Designing a small binder for a Sphingomonas oxidoreductase

A phenylalanine lies amid a helical face of this NAD(P)H-dependent oxidoreductase, with a tyrosine and several charged side chains nearby. A 63-residue minibinder is modelled against that face. All structures and outcomes here are computed, with nothing measured in a lab.

Target: MSQQAFASPRHVVVLAHPNADSFNASVVRTYCETACSCGQETIVRDLYAMDFNPVLTDDERPQKQGVRLSPDVEAELAVIRGADIYTFVYPIWFAMPPAMMIGYIDRVIGAGVTARAIQDRAGESVLSGQHMLNITSSATRDVWLDEQGQVQSLRTLVGDYLRNALAARSCEHLHLGGVVEGNSKRFVDQALYEVFERARKVCAMLAAERHAGSNRQFSADRS

Starting binder: QNLYKMSDEELKAFYLRKLEEAEEIDKSGSSYAEYGFVSPEENEYAKKLLKELLRNYGVEVPD

Folding the sequences together gives this model.
């Protein structure tokens, strides 16, 4: 399929895990390798490796006179703005995302977003108009307890609420339960296959959106 | 579908079906799967992963 060269779809992949050899780090590697095999670009934000500061300051809160973003937040926004999808990869610790991920949401994803913009669905976030994917993991082996409790709560808060409040185009979830130290290679490979399958479906969706944009000019001529 | 709820035999059958789908894409010269366009590079990566998974279950597959 030869076509006009537009920039490839771009994925921002945000990882919150302190261990570079962790399962979550392997999720990011599989996701990014899959996107690369689809001809798409990835930018990895490994929050722990970056020593990202998760603490929101008073000056960063939206104010009547505007927002004063810290230099590190401004630099981060410059790196991630304009991506087609934002993929967040993290373990669920104590029913919550890691503090590092929560702080990233506070300081970067929410940068400059006022309560009024949320009420009006004004689309002021880097997520606004873009796709969102959460890839989460937990040590819980009991699927009912995991889904009934922490996973459903996070889908509501970190998923549905943020999608609507920030006017994201979509928000999808992939949860991988039973992830513990010492999992067999077979278990890990199965879980990473689920990541692969989701990533290539995401890539196909993004490619189709770029193609539909081109074909929309032809289709609009018929209406 | 919840792969980690499947038995070993169900998983082997599932991965074998996926590998056959990937090989059919190569044989037919098609660039499309049910979910959309499949690049040659993506299809090669898929076959690599599926073969590794099948080998974990003791299935003999070519390199």
């Amino acid at each position: 399929m030869s076509q006009q060269a537009f920039a490839s779809p771009r994925h921002v992949v945000v990882l919150a895990h302190p261990n570079a050899d962790s399962f979550n780090a392997s999720v990011v590697r599989t996701y990014c390798e899959t996107a690369c095999s689809c001809g798409q670009e990835t930018i990895v934000r490994d929050l722990y490796a970056m020593d990202f500061n998760p603490v929101l300051t008073d000056d960063e809160r939206p104010q009547k006179q505007g927002v004063r973003l810290s230099p590190d937040v401004e630099a981060e926004l410059a790196v991630i703005r304009g991506a087609d999808i934002y993929t967040f990869v993290y373990p669920i610790w104590f029913a919550m995302p890691p503090a590092m991920m929560i702080g990233y949401i506070d300081r970067v994803i929410g940068a400059g977003v006022t309560a009024r913009a949320i009420q009006d669905r004004a689309g002021e976030s880097v997520l606004s108009g873009q796709h969102m994917l959460n890839i989460t993991s937990s040590a819980t082996r009991d699927v009912w307890l995991d889904e009934q409790g922490q996973v459903q709560s996070l889908r509501t808060l970190v998923g549905d609420y943020l999608r609507n409040a920030l006017a994201a185009r979509s928000c999808e979830h992939l949860h991988l339960g039973g992830v513990v130290e010492g999992n067999s290679k077979r278990f890990v490979d199965q879980a990473l296959y689920e990541v692969f399958e989701r990533a290539r479906k995401v890539c196909a969706m993004l490619a189709a959106e770029r193609h539909a944009g081109s074909n929309r000019q032809f289709s609009a001529d018929r209406s | 579908q919840n792969l980690y709820k499947m038995s070993d035999e169900e998983l082997k059958a599932f991965y074998l079906r996926k590998l056959e789908e990937a090989e059919e894409i190569d044989k037919s010269g098609s660039s499309y799967a049910e979910y959309g366009f499949v690049s040659p590079e993506e299809n090669e990566y898929a076959k690599k992963l599926l073969k590794e998974l099948l080998r974990n279950y003791g299935v003999e597959v070519p390199d």

Every change is made to the binder, and each variant is compared with the working design, the best one so far.

Is the Phe14→Leu/Glu42→Arg variant predicted to bind more poorly than the starting design?

Result: Yes, more poorly, and it cannot be placed reliably on the target. Binder Phe14, in helix 1, only grazes target Tyr193, while Glu42, in helix 3, forms a salt bridge with target Arg200. Arginine would turn that attraction into repulsion, a plausible cause, though the two changes are not separated.

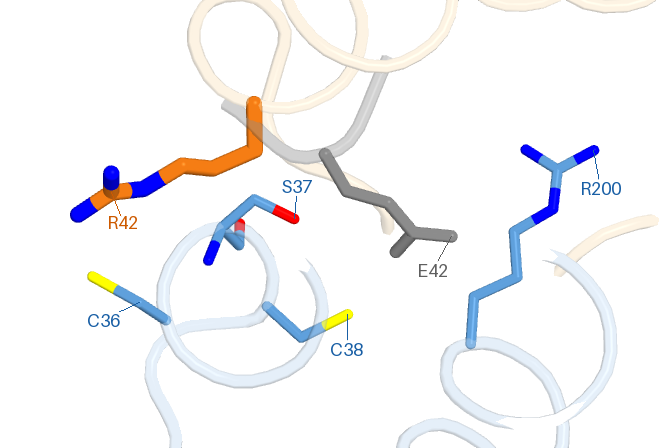
Glu42→Arg laid onto the earlier pose, with the old side chain gray, the new one orange and target Ser37, Cys38 and Arg200 blue. Throughout, dashed lines are the polar contacts of just the one model drawn; the description keeps to bonds found in a majority of the models.

True or false: Phe37→Tyr/Asn56→Asp strengthens predicted binding.

Result: True, and this becomes the working design. Binder loop position 37 has no steady contact either way. In helix 3, Asp56 trades asparagine's hydrogen bonds to target Arg186 and Asp189 for a salt bridge with Lys185, while resting against Arg186. That pairing may offset the like charge of Asp189, but neither change can be credited alone.

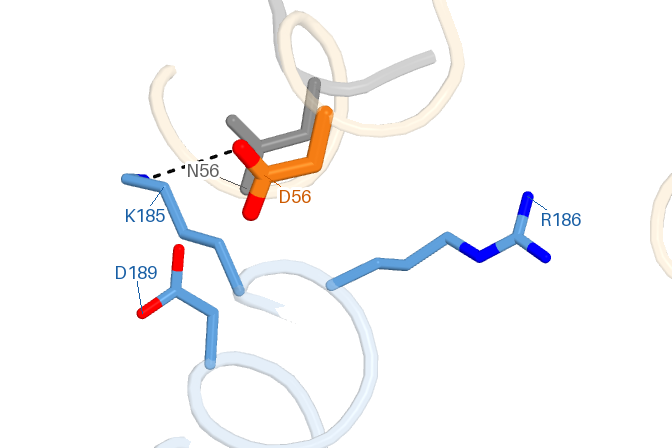
Asn56→Asp beside target Lys185, Arg186 and Asp189.

How does Leu49→Arg/Leu50→Met compare with the working design in predicted affinity?

Result: It falls short, with no dependable binding position. These helix 3 leucines cover target Phe196 and Tyr193, respectively. Putting a charge against the phenylalanine is probably costly, though methionine may share the blame.

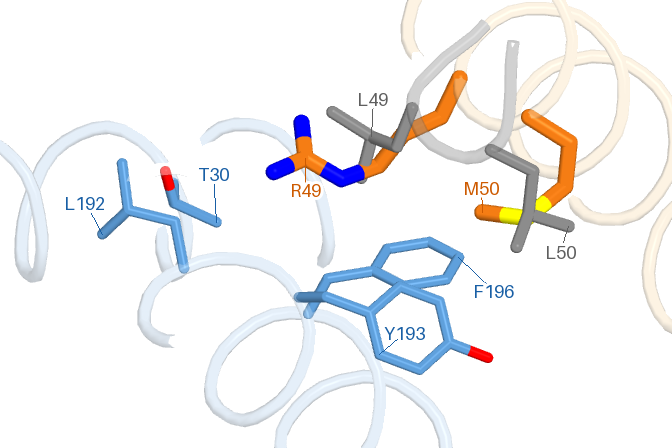
Leu49→Arg/Leu50→Met with target Tyr193 and Phe196.

Is the Val38→Leu variant expected to be a poorer binder?

Result: Yes, far poorer, and its placement becomes uncertain. Binder Val38 sits in a loop with no steady hold on the target, so contacts do not explain the loss.

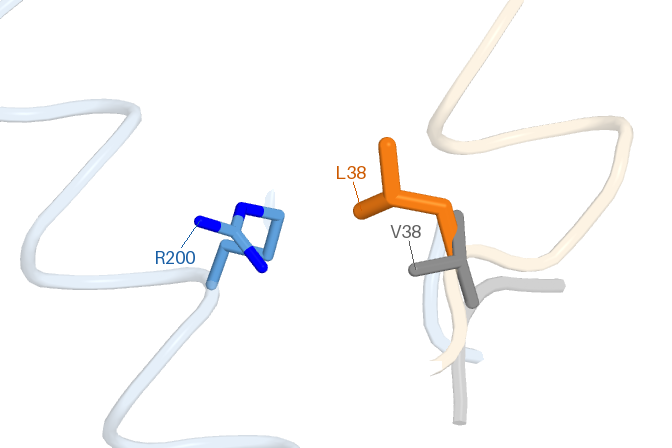
Val38→Leu near target Arg200.

True or false: Asp56→Asn/Glu60→Lys strengthens modelled binding.

Result: False; it is essentially unchanged, and the working design stays. Binder Asn56 loses the salt bridge and only brushes target Lys185 and Asp189, while loop position 60 makes no lasting contact. The bridge seems dispensable, unless Lys60 compensates indirectly.

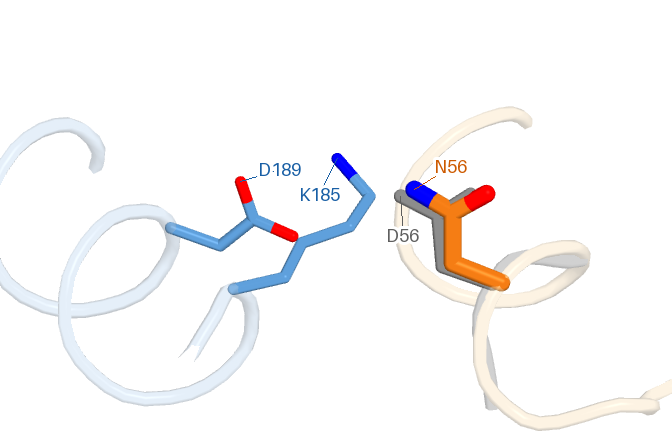
Asp56→Asn by target Lys185 and Asp189, with the old binder laid onto the new pose.

How does Leu53→Ile compare in predicted affinity?

Result: It outperforms the working design and replaces it. Both side chains reach from helix 3 to target Asp189, Gln190 and Tyr193, but binder Leu49 now also meets Tyr193. Isoleucine branches closer to the backbone, which may let this hydrophobic cluster fit more snugly.

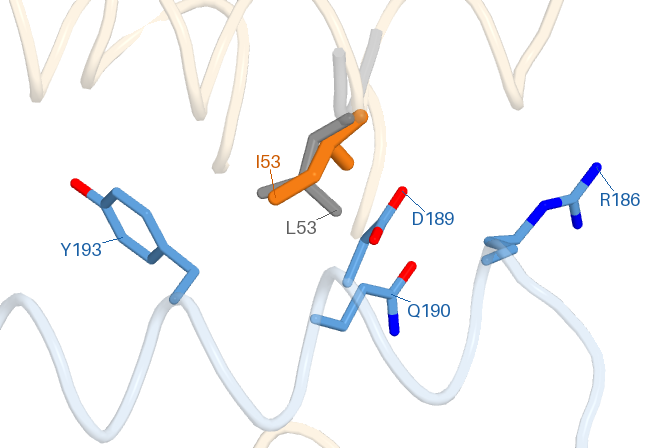
Leu53→Ile among target Asp189, Gln190 and Tyr193.

Is the Ser39→Asn variant a poorer binder in the prediction?

Result: Yes, by a wide margin, and no trustworthy arrangement emerges. Binder Ser39, in the loop before helix 3, hydrogen-bonds to the backbone of target Ser37. Asparagine can also form hydrogen bonds, but may be too long for this close approach.

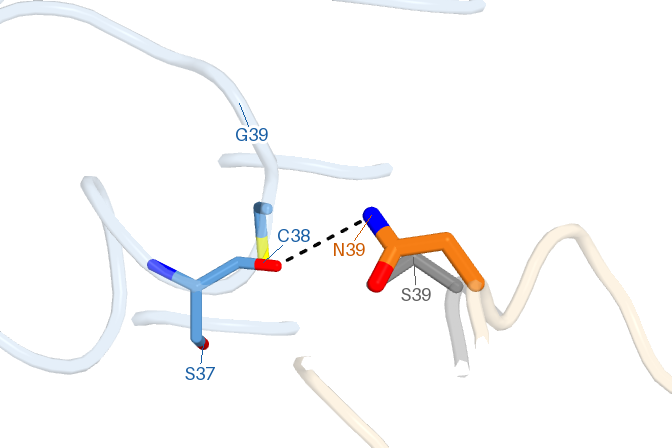
Ser39→Asn beside target Ser37, Cys38 and Gly39.

True or false: Tyr15→Phe/Glu42→Phe strengthens computed binding.

Result: True, and both changes carry forward. Binder Phe42 gives up the salt bridge but still lies against target Cys38 and Arg200, keeps its backbone hydrogen bond with Ser37, and now reaches Phe196. In helix 1, Phe15 retains target Tyr193 but leaves Gln190, which binder Leu11 picks up. Binder Tyr35 loses its hold on Arg200. The new aromatic contact could outweigh the lost polar ones, though the changes are tested only together.

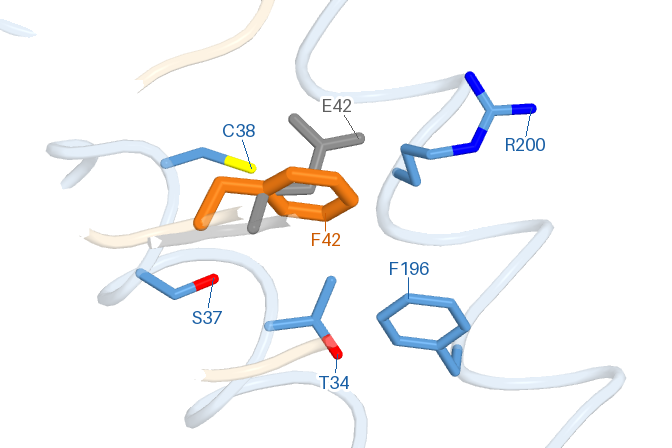
Glu42→Phe with target Ser37, Cys38, Phe196 and Arg200.

How does Phe15→Leu/Phe42→His compare in expected affinity?

Result: It falls far short, and the model cannot settle where it sits. The binder's two phenylalanines meet target Tyr193 and Phe196, respectively. Leucine offers no ring and histidine a smaller, more polar one, so either could weaken the fit.

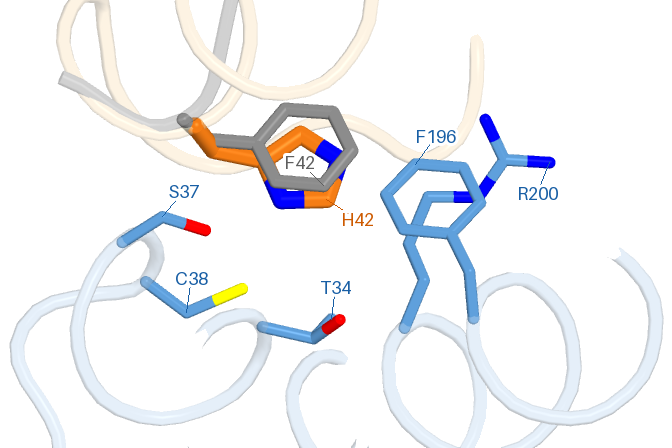
Phe42→His with target Ser37, Cys38, Phe196 and Arg200.

Is the Ala46→Leu variant predicted to be a poorer binder?

Result: Yes, much poorer, with no convincing docked position. Binder Ala46, in helix 3, sits directly against target Phe196. There is probably room for its methyl group but not for leucine's bulk.

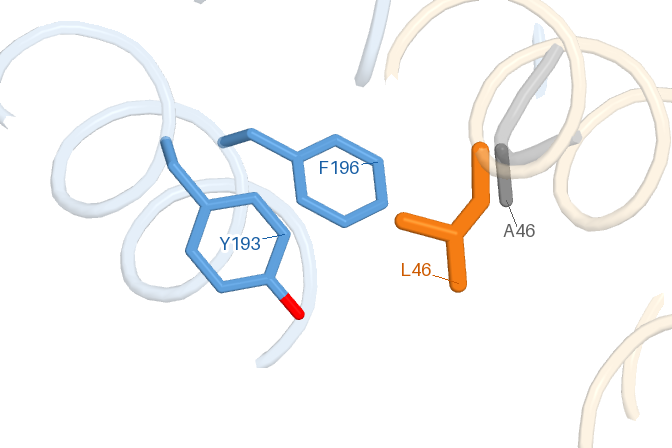
Ala46→Leu laid onto the earlier pose, beside target Tyr193 and Phe196.

True or false: Val38→Leu, made in the current working design, strengthens predicted binding.

Result: True, and it is kept. This loop position still has no steady target contact, so the interface offers no clear explanation. The same change was strongly unfavorable before the binder gained Ile53, Phe15 and Phe42, suggesting that its effect depends on the surrounding sequence.

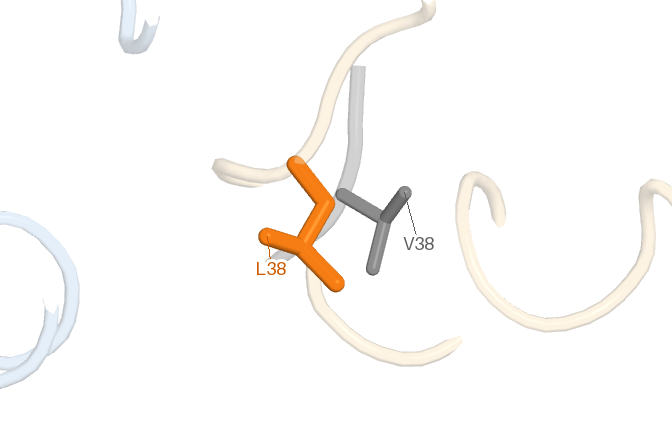
Val38→Leu, with no target residue close enough to draw.

How does Phe42→Met compare in modelled affinity?

Result: It falls far short. Binder Met42 keeps the backbone hydrogen bond with target Ser37 and touches Cys38 and Arg200, but loses Phe196. Offering neither phenylalanine's ring contact nor glutamate's salt bridge, it suggests that being hydrophobic is not enough here.

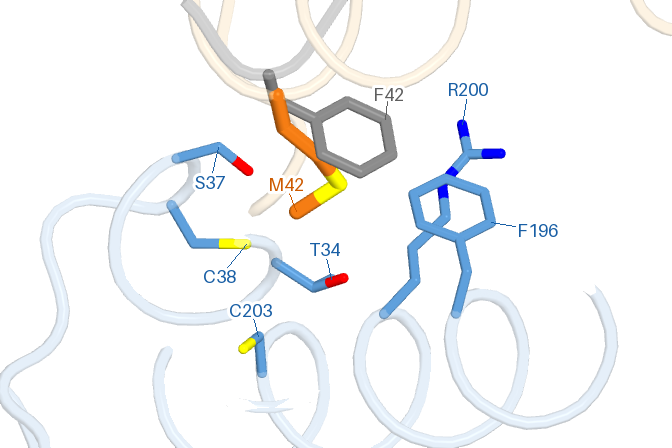
Phe42→Met with target Ser37, Cys38, Phe196 and Arg200.

Is the Ser30→Ala/Leu50→Val variant expected to bind more poorly?

Result: Yes, far more poorly. Binder position 30, in helix 2, has no steady target contact either way. Leu50 rests on target Tyr193, which the shorter valine scarcely reaches. That gap is the likelier cause, though an indirect effect of Ala30 remains possible.

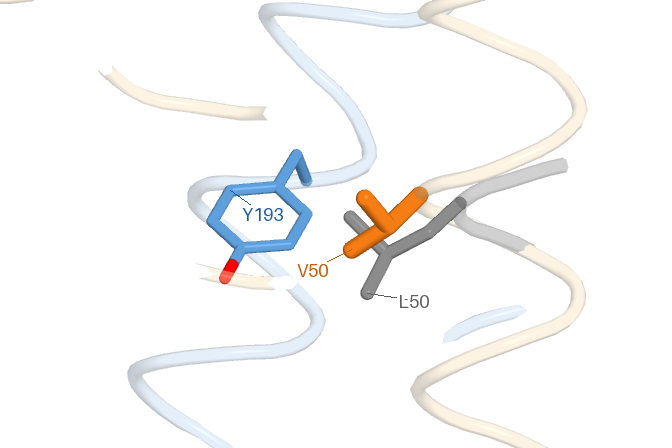
Leu50→Val beside target Tyr193.

True or false: Tyr45→Phe strengthens predicted binding.

Result: False; it is about the same, and Tyr45 stays. This helix 3 residue loses its hydrogen bond to target Glu33, but its ring still lies across Glu33, Thr34, Ser37 and Phe196. The hydroxyl appears to add little.

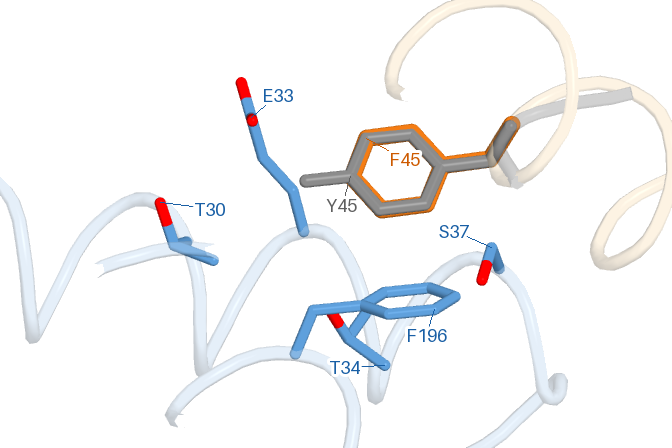
Tyr45→Phe with target Glu33, Thr34, Ser37 and Phe196.

How does Gln1→Phe/Lys18→Leu compare in computed affinity?

Result: It falls far short and cannot be positioned with confidence. Binder Gln1, at the chain's start, has no steady contact, and Lys18, in helix 1, only skims target Tyr193. Both polar residues become hydrophobic, but their contacts do not account for the drop.

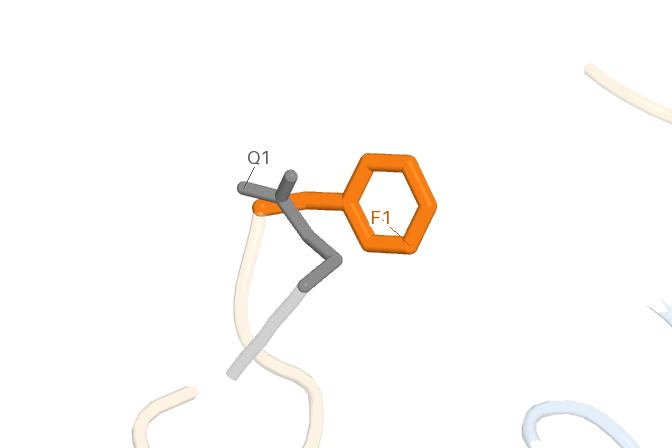
Gln1→Phe laid onto the earlier pose, with no target residue close enough to draw.

The best design carries Tyr15→Phe/Phe37→Tyr/Val38→Leu/Glu42→Phe/Leu53→Ile/Asn56→Asp. It is predicted to bind far better than the start, with a confidently modelled interface.

Final binder: QNLYKMSDEELKAFFLRKLEEAEEIDKSGSSYAEYGYLSPEFNEYAKKLLKEILRDYGVEVPD

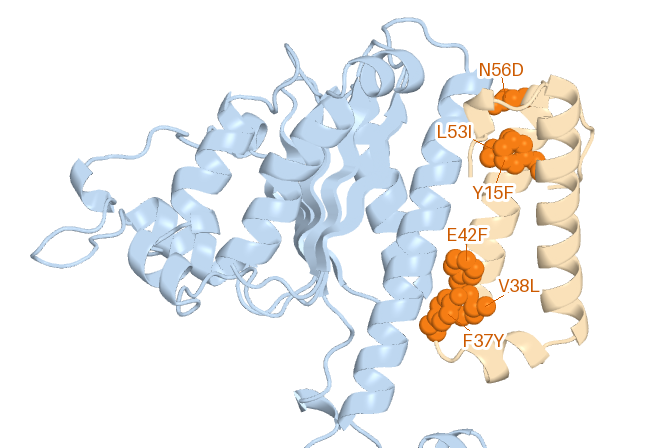
The final complex, with the target pale blue, the binder pale orange and side chains that differ from the start as orange spheres.

The predictions favor a closely fitted hydrophobic surface over the target's two rings. Around target Phe196, that means phenylalanine at binder position 42, tyrosine or phenylalanine at 45, a small alanine at 46 and leucine at 49. Over target Tyr193, the favored design places Phe14, Phe15, Leu50 and Ile53.

At the edges, the predictions favor keeping binder Ser39 against the target's backbone. Binder Asp8 and Tyr57 engage target Arg186 and Gln190, respectively, but are never varied, while the Asp56 salt bridge and Tyr45 hydroxyl look optional.

They disfavor bulk at binder position 46, asparagine at 39 and methionine at 42. Judging from paired changes only, positive charge at 42 or 49 and a shorter side chain at 50 also look best avoided. Leucine at 38 is favored only in the later sequence, so even positions without target contacts need checking in context.